# Side-chain substitutions in a minibinder against a pyrimidine dimer DNA glycosylase

The starting design is a helical minibinder of 76 residues. Its target is a pyrimidine dimer DNA glycosylase from an unclassified member of the Caudoviricetes, and the sequence used here may be a single domain of that protein.

Target sequence: MTRINVVPASDLSQKELGGEWKELPRTFTLIKARVAKGQLPCDIKAPSEYVLGKGHVMFFFTRVKYLVDRYTELCNEMLNRGYKPNLEMFNDIIDDVESCIPLAWWGDYTPTASAIEMNVQRMIDNGTR

Starting binder: MSPEELRIYFAVISQYFSVLRMIENNEDPEEAMRLLEILLKALNFISADDPEEEARINYYKRKITEHLEALRKRSQ

Predicted complex (target, then binder):
Amino acid sequence: MTRINVVPASDLSQKELGGEWKELPRTFTLIKARVAKGQLPCDIKAPSEYVLGKGHVMFFFTRVKYLVDRYTELCNEMLNRGYKPNLEMFNDIIDDVESCIPLAWWGDYTPTASAIEMNVQRMIDNGTR
Amino acid sequence: MSPEELRIYFAVISQYFSVLRMIENNEDPEEAMRLLEILLKALNFISADDPEEEARINYYKRKITEHLEALRKRSQ
């Protein structure tokens, strides 16, 4: 199961949506822990592009703006499907980002065609598509 | 909050973070002010169902107002 997808949340299967929605908060916790240790964005040794193996989550450690937007998109898709997103969890994550994660980590990301194709192929290979 | 109001809430919070990045990078303070005013108005369309929701909505209204005041002082 891919931990962080880059296809639209509306394209996710129910299993993929639930999995990513459940796992994405952990990425914020990992970033917060790195910040608490005094690390800076330049200390993060991550791939230069979206990958599915080693460095998959670390690629996003300096792209907190993307992660906030992604989590928001997942919550909106939950609403679209008639589910009730956990508002308390959303607010806790946003509080942590605002109070604990310096703006230098708030990078953005626009998925490339290559990243999207890679993500879709993994879903096919996993049998969730 | 109703599902529609939650969509507004999520959109406001996401865009609020985008505007904070603009302010920190000193990109376009007049555009940042316009966006913040839009977000503040959008929060006025949300009716809280309980005190916790009301406190969260009021918290962001206050934060947005503080940023607007700071930006307005810089433009004087």

All structures and binding effects described here are predicted by computation, not measured in a laboratory.

The binder lays helix 1 across a mostly helical face of the target. Near the start of that helix, binder L6, Y9, F10 and I13 cover a hydrophobic patch that includes target L79, L87, F90 and I94. Farther along, binder F17, L20 and R21 gather around target W106, and binder E24 rests against target L103.

Polar contacts accompany this packing. Binder R7, Y9, S14 and Y16 form hydrogen bonds with target N80, N91, D69 and E98, respectively. From helix 3, binder R56 makes a salt bridge with target D95.

Each mutant adds one substitution to the best design so far and is compared with it.

## S18L

Replacing binder S18 with leucine sharply reduces predicted binding. The serine, on helix 1, only grazes target K65, yet the mutant cannot be placed reliably on the target. So slight a contact does not explain the loss, although a bulky nonpolar group may fit poorly beside the charged lysine. The serine stays.

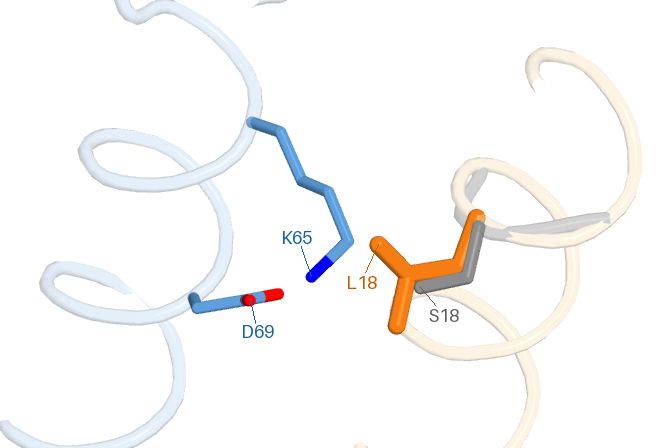
S18L laid onto the earlier design's pose, with the old side chain in gray, the new one in orange, and target K65 and D69 in blue. Here and below, any dashes link polar atoms that lie close in one sampled model; the text follows the consensus of the predictions, so the two can differ.

## Q15A

With alanine in place of binder Q15, predicted binding is essentially unchanged. Neither side chain makes a lasting contact with the target, which probably explains the tolerance at this helix 1 position. Elsewhere, some contacts come and go: binder L20 reaches target L103, for example, while binder F10 leaves target P85. The substitution is not carried forward.

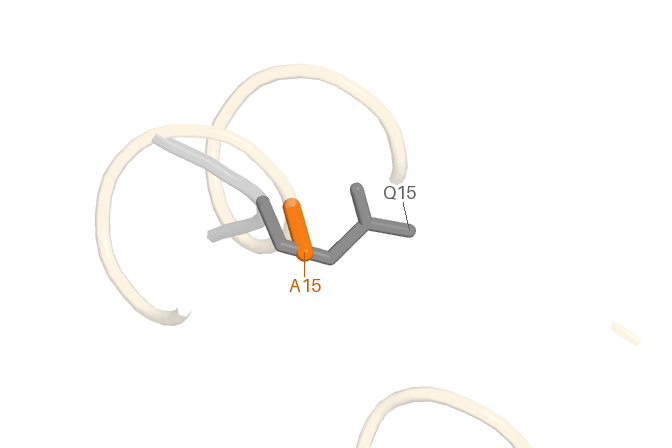
Q15A, with no target residue near enough to be drawn.

## R56N

The R56N mutant underperforms by a wide margin in silico. The binder's arginine extends from helix 3 to lie against target N91 and pair with target D95. Asparagine is shorter and neutral, so it cannot supply that salt bridge, a likely reason why the mutant has no dependable docking position. The arginine is retained.

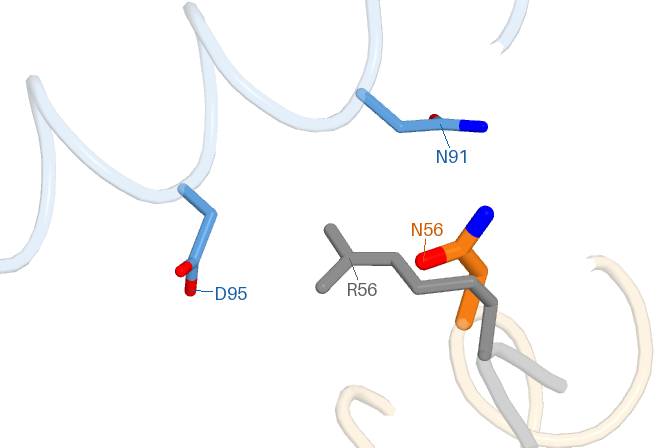
R56N beside target N91 and D95.

## S14N

Computed binding goes down steeply when binder S14 becomes asparagine. In the middle of helix 1, the serine forms a hydrogen bond with target D69 and sits against target T72. Asparagine can also form hydrogen bonds, but the mutant's placement is uncertain. Its larger amide may not fit where a hydroxyl does, and the design keeps serine.

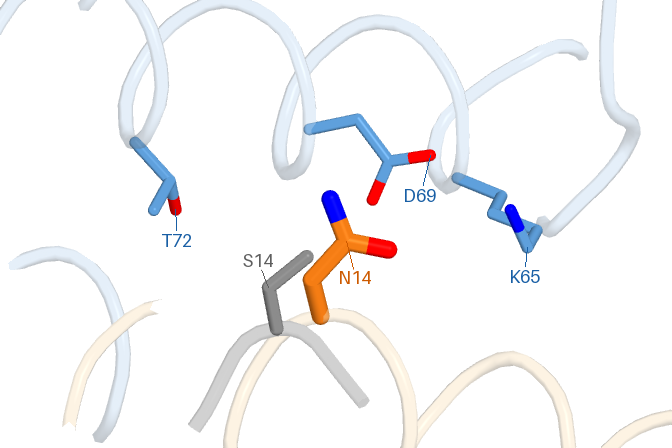
S14N with target K65, D69 and T72.

## L20I

Exchanging binder L20 for isoleucine is predicted to be very harmful. Leucine leans on the ring of target W106, whereas the mutant yields no convincing complex. Isoleucine has the same size but branches closer to the backbone, which may disturb helix 1 or its fit against the ring. Leucine remains.

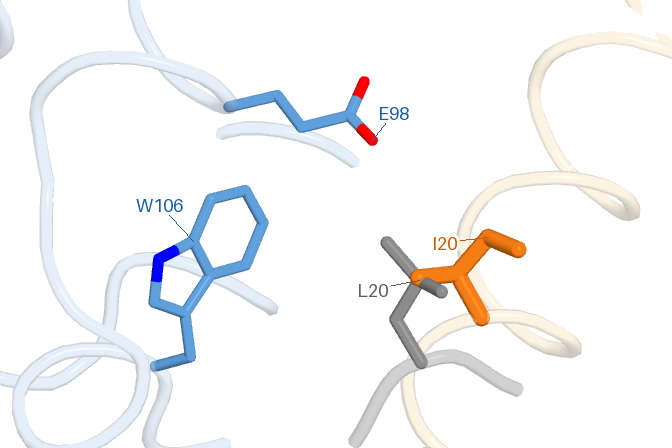
L20I near target E98 and W106.

## F17E

Glutamate at binder position 17 greatly reduces predicted binding. The original phenylalanine projects from helix 1 among target I94, V97, E98 and W106, and the mutant has no well-defined position on the target. A carboxylate is probably costly here, both because the surroundings are largely nonpolar and because target E98 carries the same charge. F17E is set aside.

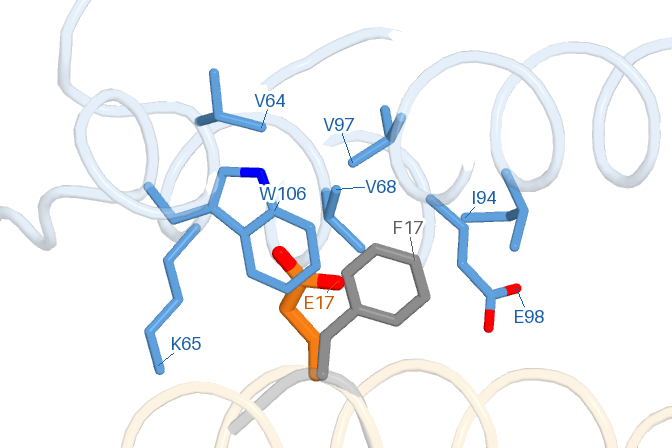
F17E laid onto the earlier design's pose, among target residues including I94, V97, E98 and W106.

## L20M

The L20M substitution is predicted to be harmless, with no clear gain. Where the binder's leucine touches target W106, methionine touches target L103, and binder R7 and Y9 lose some packing. Methionine, like leucine and unlike isoleucine, is unbranched next to the backbone, which may be why it is tolerated. The starting design is still the best so far.

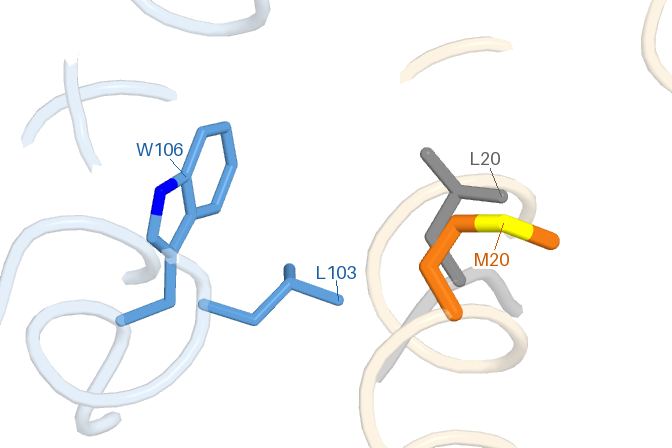
L20M alongside target L103 and W106.

## F17R

With arginine replacing binder F17, computed binding falls a long way. A positive charge could in principle pair with target E98, but no reliable bound arrangement emerges. Since both charges fare badly, the shared problem is probably the loss of the ring's packing against target I94, V97 and W106. The mutant is dropped.

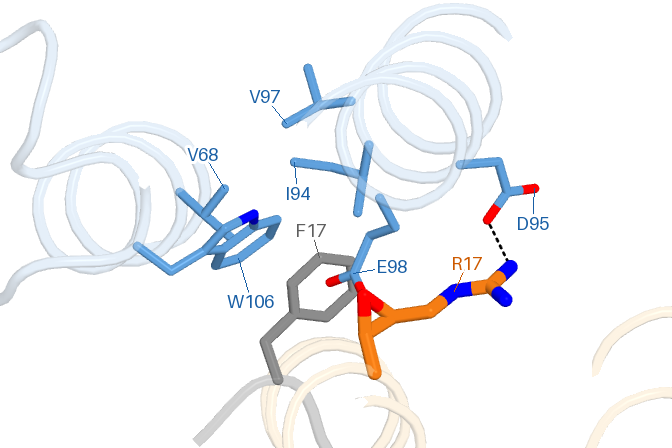
F17R with target V68, I94, D95, V97, E98 and W106.

## F17M

The F17M mutant strongly underperforms in silico. Methionine keeps this binder position hydrophobic, yet the complex again cannot be modelled with confidence. This suggests that the site between target I94 and W106 needs the broad, rigid shape of a ring as well as nonpolar character. Phenylalanine is kept.

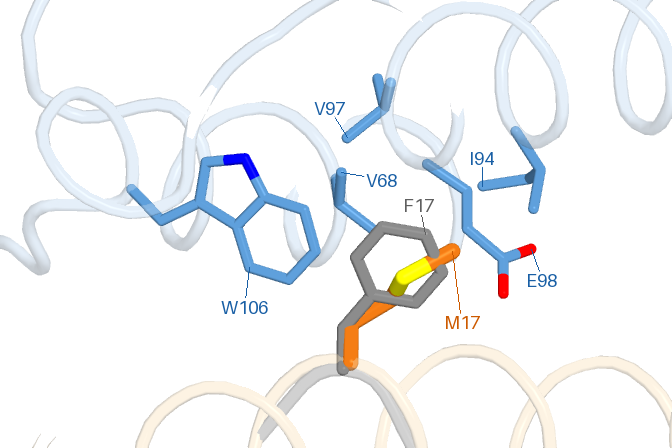
F17M overlaid on the earlier design's pose, with target V68, I94, V97, E98 and W106.

## S14K

Predicted binding is much reduced by lysine at binder position 14. Target D69, the serine's hydrogen-bond partner, might seem a natural match for a positive charge, but the mutant finds no clear seat on the target. Together with S14N, this points to limited room beside target D69 and T72. Serine stays in place.

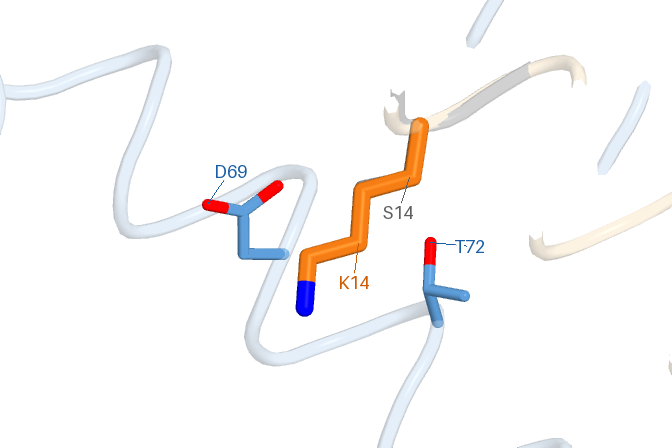
S14K superimposed on the earlier design's pose, beside target D69 and T72.

## F17G

Changing binder F17 to glycine is predicted to be severely harmful. No side chain is left to meet target I94, V97, E98 and W106, and the binder's placement becomes unreliable. Lost packing is the likely cause, and glycine's flexibility may also weaken helix 1. The substitution is not adopted.

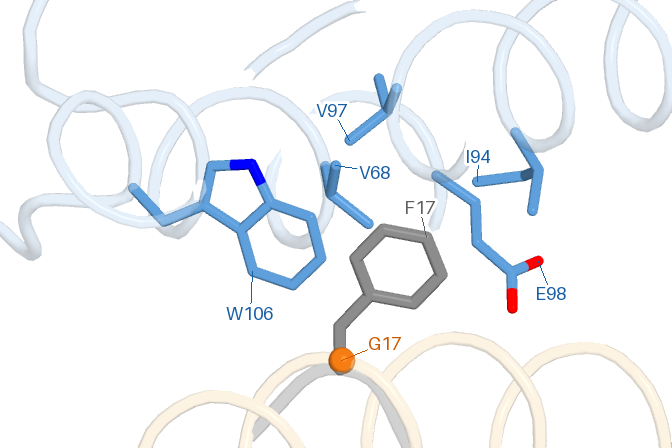
F17G laid onto the earlier design's pose, facing target V68, I94, V97, E98 and W106.

## R21M

Computed binding goes up when binder R21 becomes methionine. The arginine, late in helix 1, lies against target K65 and W106 and forms a hydrogen bond with the backbone of W106. Methionine keeps the packing against W106 and adds target L103, giving up the hydrogen bond and the K65 contact.

A flexible nonpolar chain plausibly suits this leucine and tryptophan surface, and it also removes a positive charge from beside the target's lysine. The gain comes despite some lost packing at binder Y9, I13 and F17. The R21M mutant becomes the best design so far.

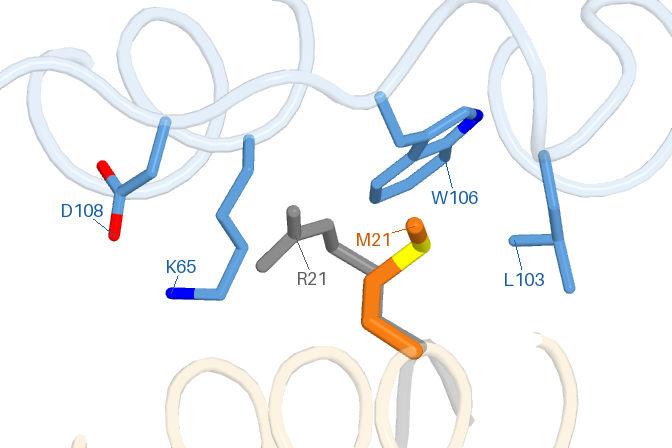
R21M with target K65, L103, W106 and D108.

## Y59R

Adding Y59R gives a mutant that outperforms the R21M design in silico. On binder helix 3, the tyrosine forms a hydrogen bond with target E98, while arginine makes a salt bridge with target D95. Target E98 also loses its hydrogen bond to binder Y16 but gains a salt bridge with binder K63.

Helix 3 thus appears to match these acidic residues better. Other shifts may contribute, including the loss of a close approach between two negative charges, binder E52 and target E88. Y59R is carried forward with R21M.

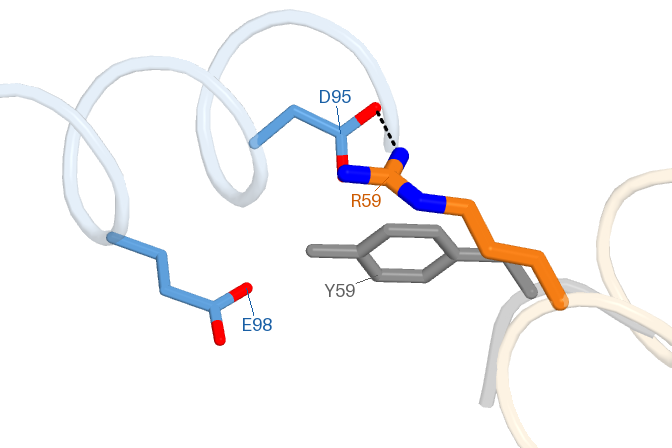
Y59R facing target D95 and E98.

## R59K

Swapping the new binder R59 for lysine leaves predicted binding about the same. Both side chains form a salt bridge with target D95, so a positive charge on a long chain seems to matter more than the group that carries it. Binder E52 again comes close to target E88, with no evident net cost. The design keeps arginine.

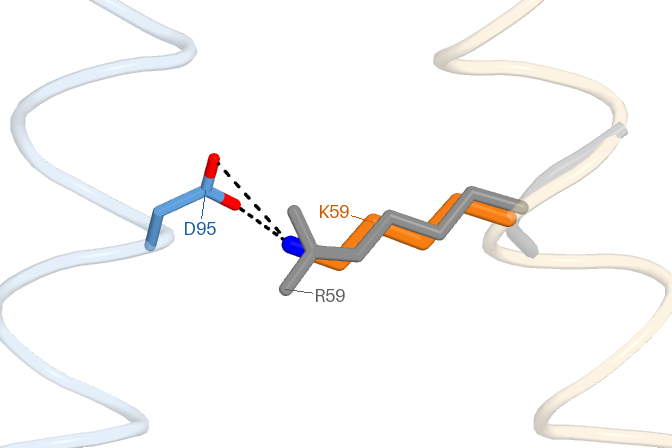
R59K next to target D95.

## F10G

Glycine in place of binder F10 sends computed binding sharply down. In the best design so far, this helix 1 ring nestles among target T72, C75, N76, P85, L87 and F90. Without it, no trustworthy complex is predicted. The substitution probably empties a pocket and may loosen the helix too, so it is discarded.

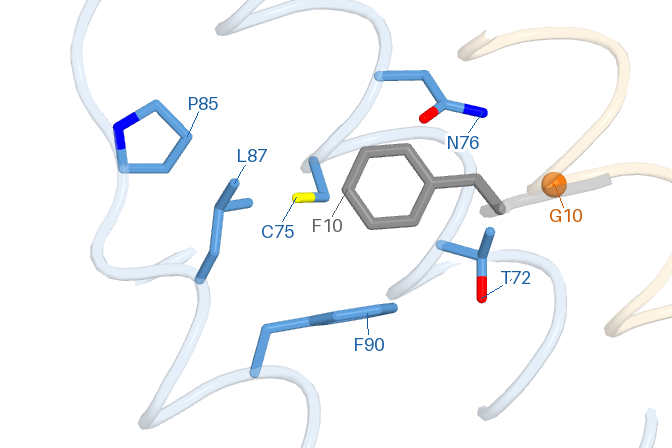
F10G among target T72, C75, N76, P85, L87 and F90.

## R7K

Predicted binding is effectively unchanged by R7K. Early in binder helix 1, the arginine touches target L79 and forms a hydrogen bond with target N80. Lysine preserves the hydrogen bond without the L79 contact, suggesting that this bit of packing contributes little. Arginine remains in the design.

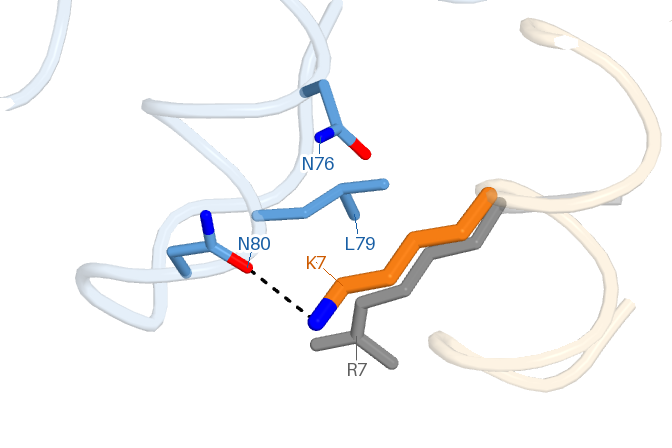
R7K near target N76, L79 and N80.

## F17G with R21M and Y59R

In the design carrying R21M and Y59R, F17G greatly reduces predicted binding. Here the binder's phenylalanine contacts target K65, I94, E98 and W106, while glycine only brushes K65 and W106. Nearby, binder Y16 and L20 gain packing against target E98 and L103, respectively, but binder P3 and L6 leave target L79, and binder R7 loses its hydrogen bond to target N80.

Neither these new contacts nor the earlier substitutions appear to make up for the missing ring. Phenylalanine stays.

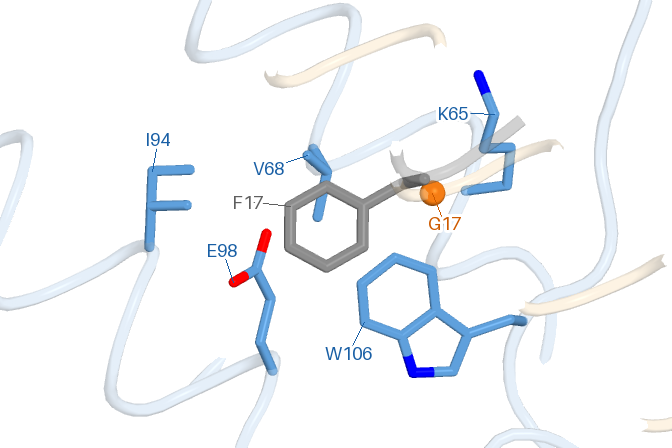
F17G with target K65, V68, I94, E98 and W106.

## F10W

Enlarging binder F10 to tryptophan is predicted to be harmless, though not helpful. The new ring keeps most of phenylalanine's neighbours, trades target P85 for L79, and adds a hydrogen bond to target N91. Among other shifts, binder F17 gains target V68, while binder L6 loses target L79 and L87.

The pocket seems to accept a larger aromatic group, with gains and losses that may cancel. F10W is not carried forward.

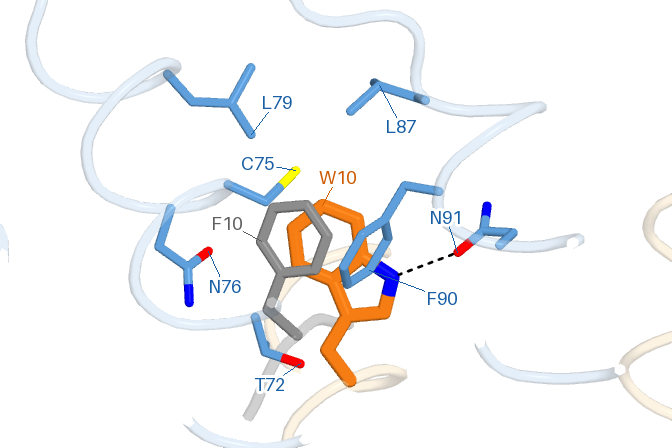
F10W among target T72, C75, N76, L79, L87, F90 and N91.

## E24Y

Predicted binding is improved when binder E24 becomes tyrosine. At the far end of helix 1, glutamate rests against target L103, and tyrosine extends that contact to target A104. An aromatic ring probably covers these nonpolar residues better than a charged side chain that prefers water. The substitution is kept.

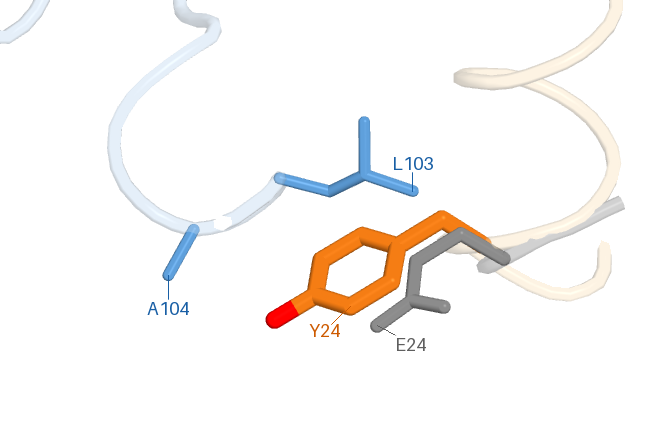
E24Y against target L103 and A104.

## R21M, Y59R and E24Y together

The best design overall combines R21M, Y59R and E24Y. It far outperforms the starting design in silico, and its interface is predicted with confidence.

Final binder: MSPEELRIYFAVISQYFSVLMMIYNNEDPEEAMRLLEILLKALNFISADDPEEEARINRYKRKITEHLEALRKRSQ

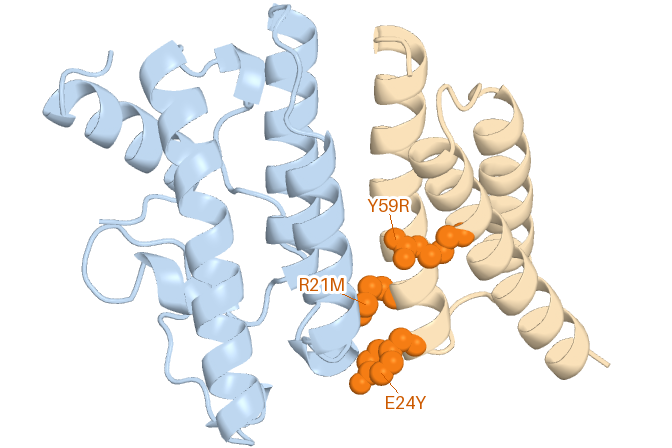
The whole final complex, with the target in pale blue, the binder in pale orange, and the side chains introduced by R21M, E24Y and Y59R as orange spheres.

## What this target wants from a binder

The predictions favor a helix anchored by aromatic side chains at binder positions 10 and 17. Position 10 accepts phenylalanine or tryptophan in the pocket around target C75, L87 and F90. Position 17, between target I94 and W106, favors phenylalanine over every replacement tried. Between these anchors, position 14 favors a small serine that can form a hydrogen bond with target D69.

Near target L103, A104 and W106, the predictions favor uncharged side chains with ample nonpolar surface: leucine or methionine at binder position 20, methionine at 21 and tyrosine at 24. On helix 3 they favor long, positive side chains facing target D95, with arginine at 56 and arginine or lysine at 59. Binder positions 7 and 15 tolerate lysine and alanine, respectively, without benefit.

The changes to avoid, by these predictions, are glycine at either anchor, a charged residue or methionine at 17, larger side chains at 14, leucine at 18, isoleucine at 20 and a short, neutral asparagine at 56.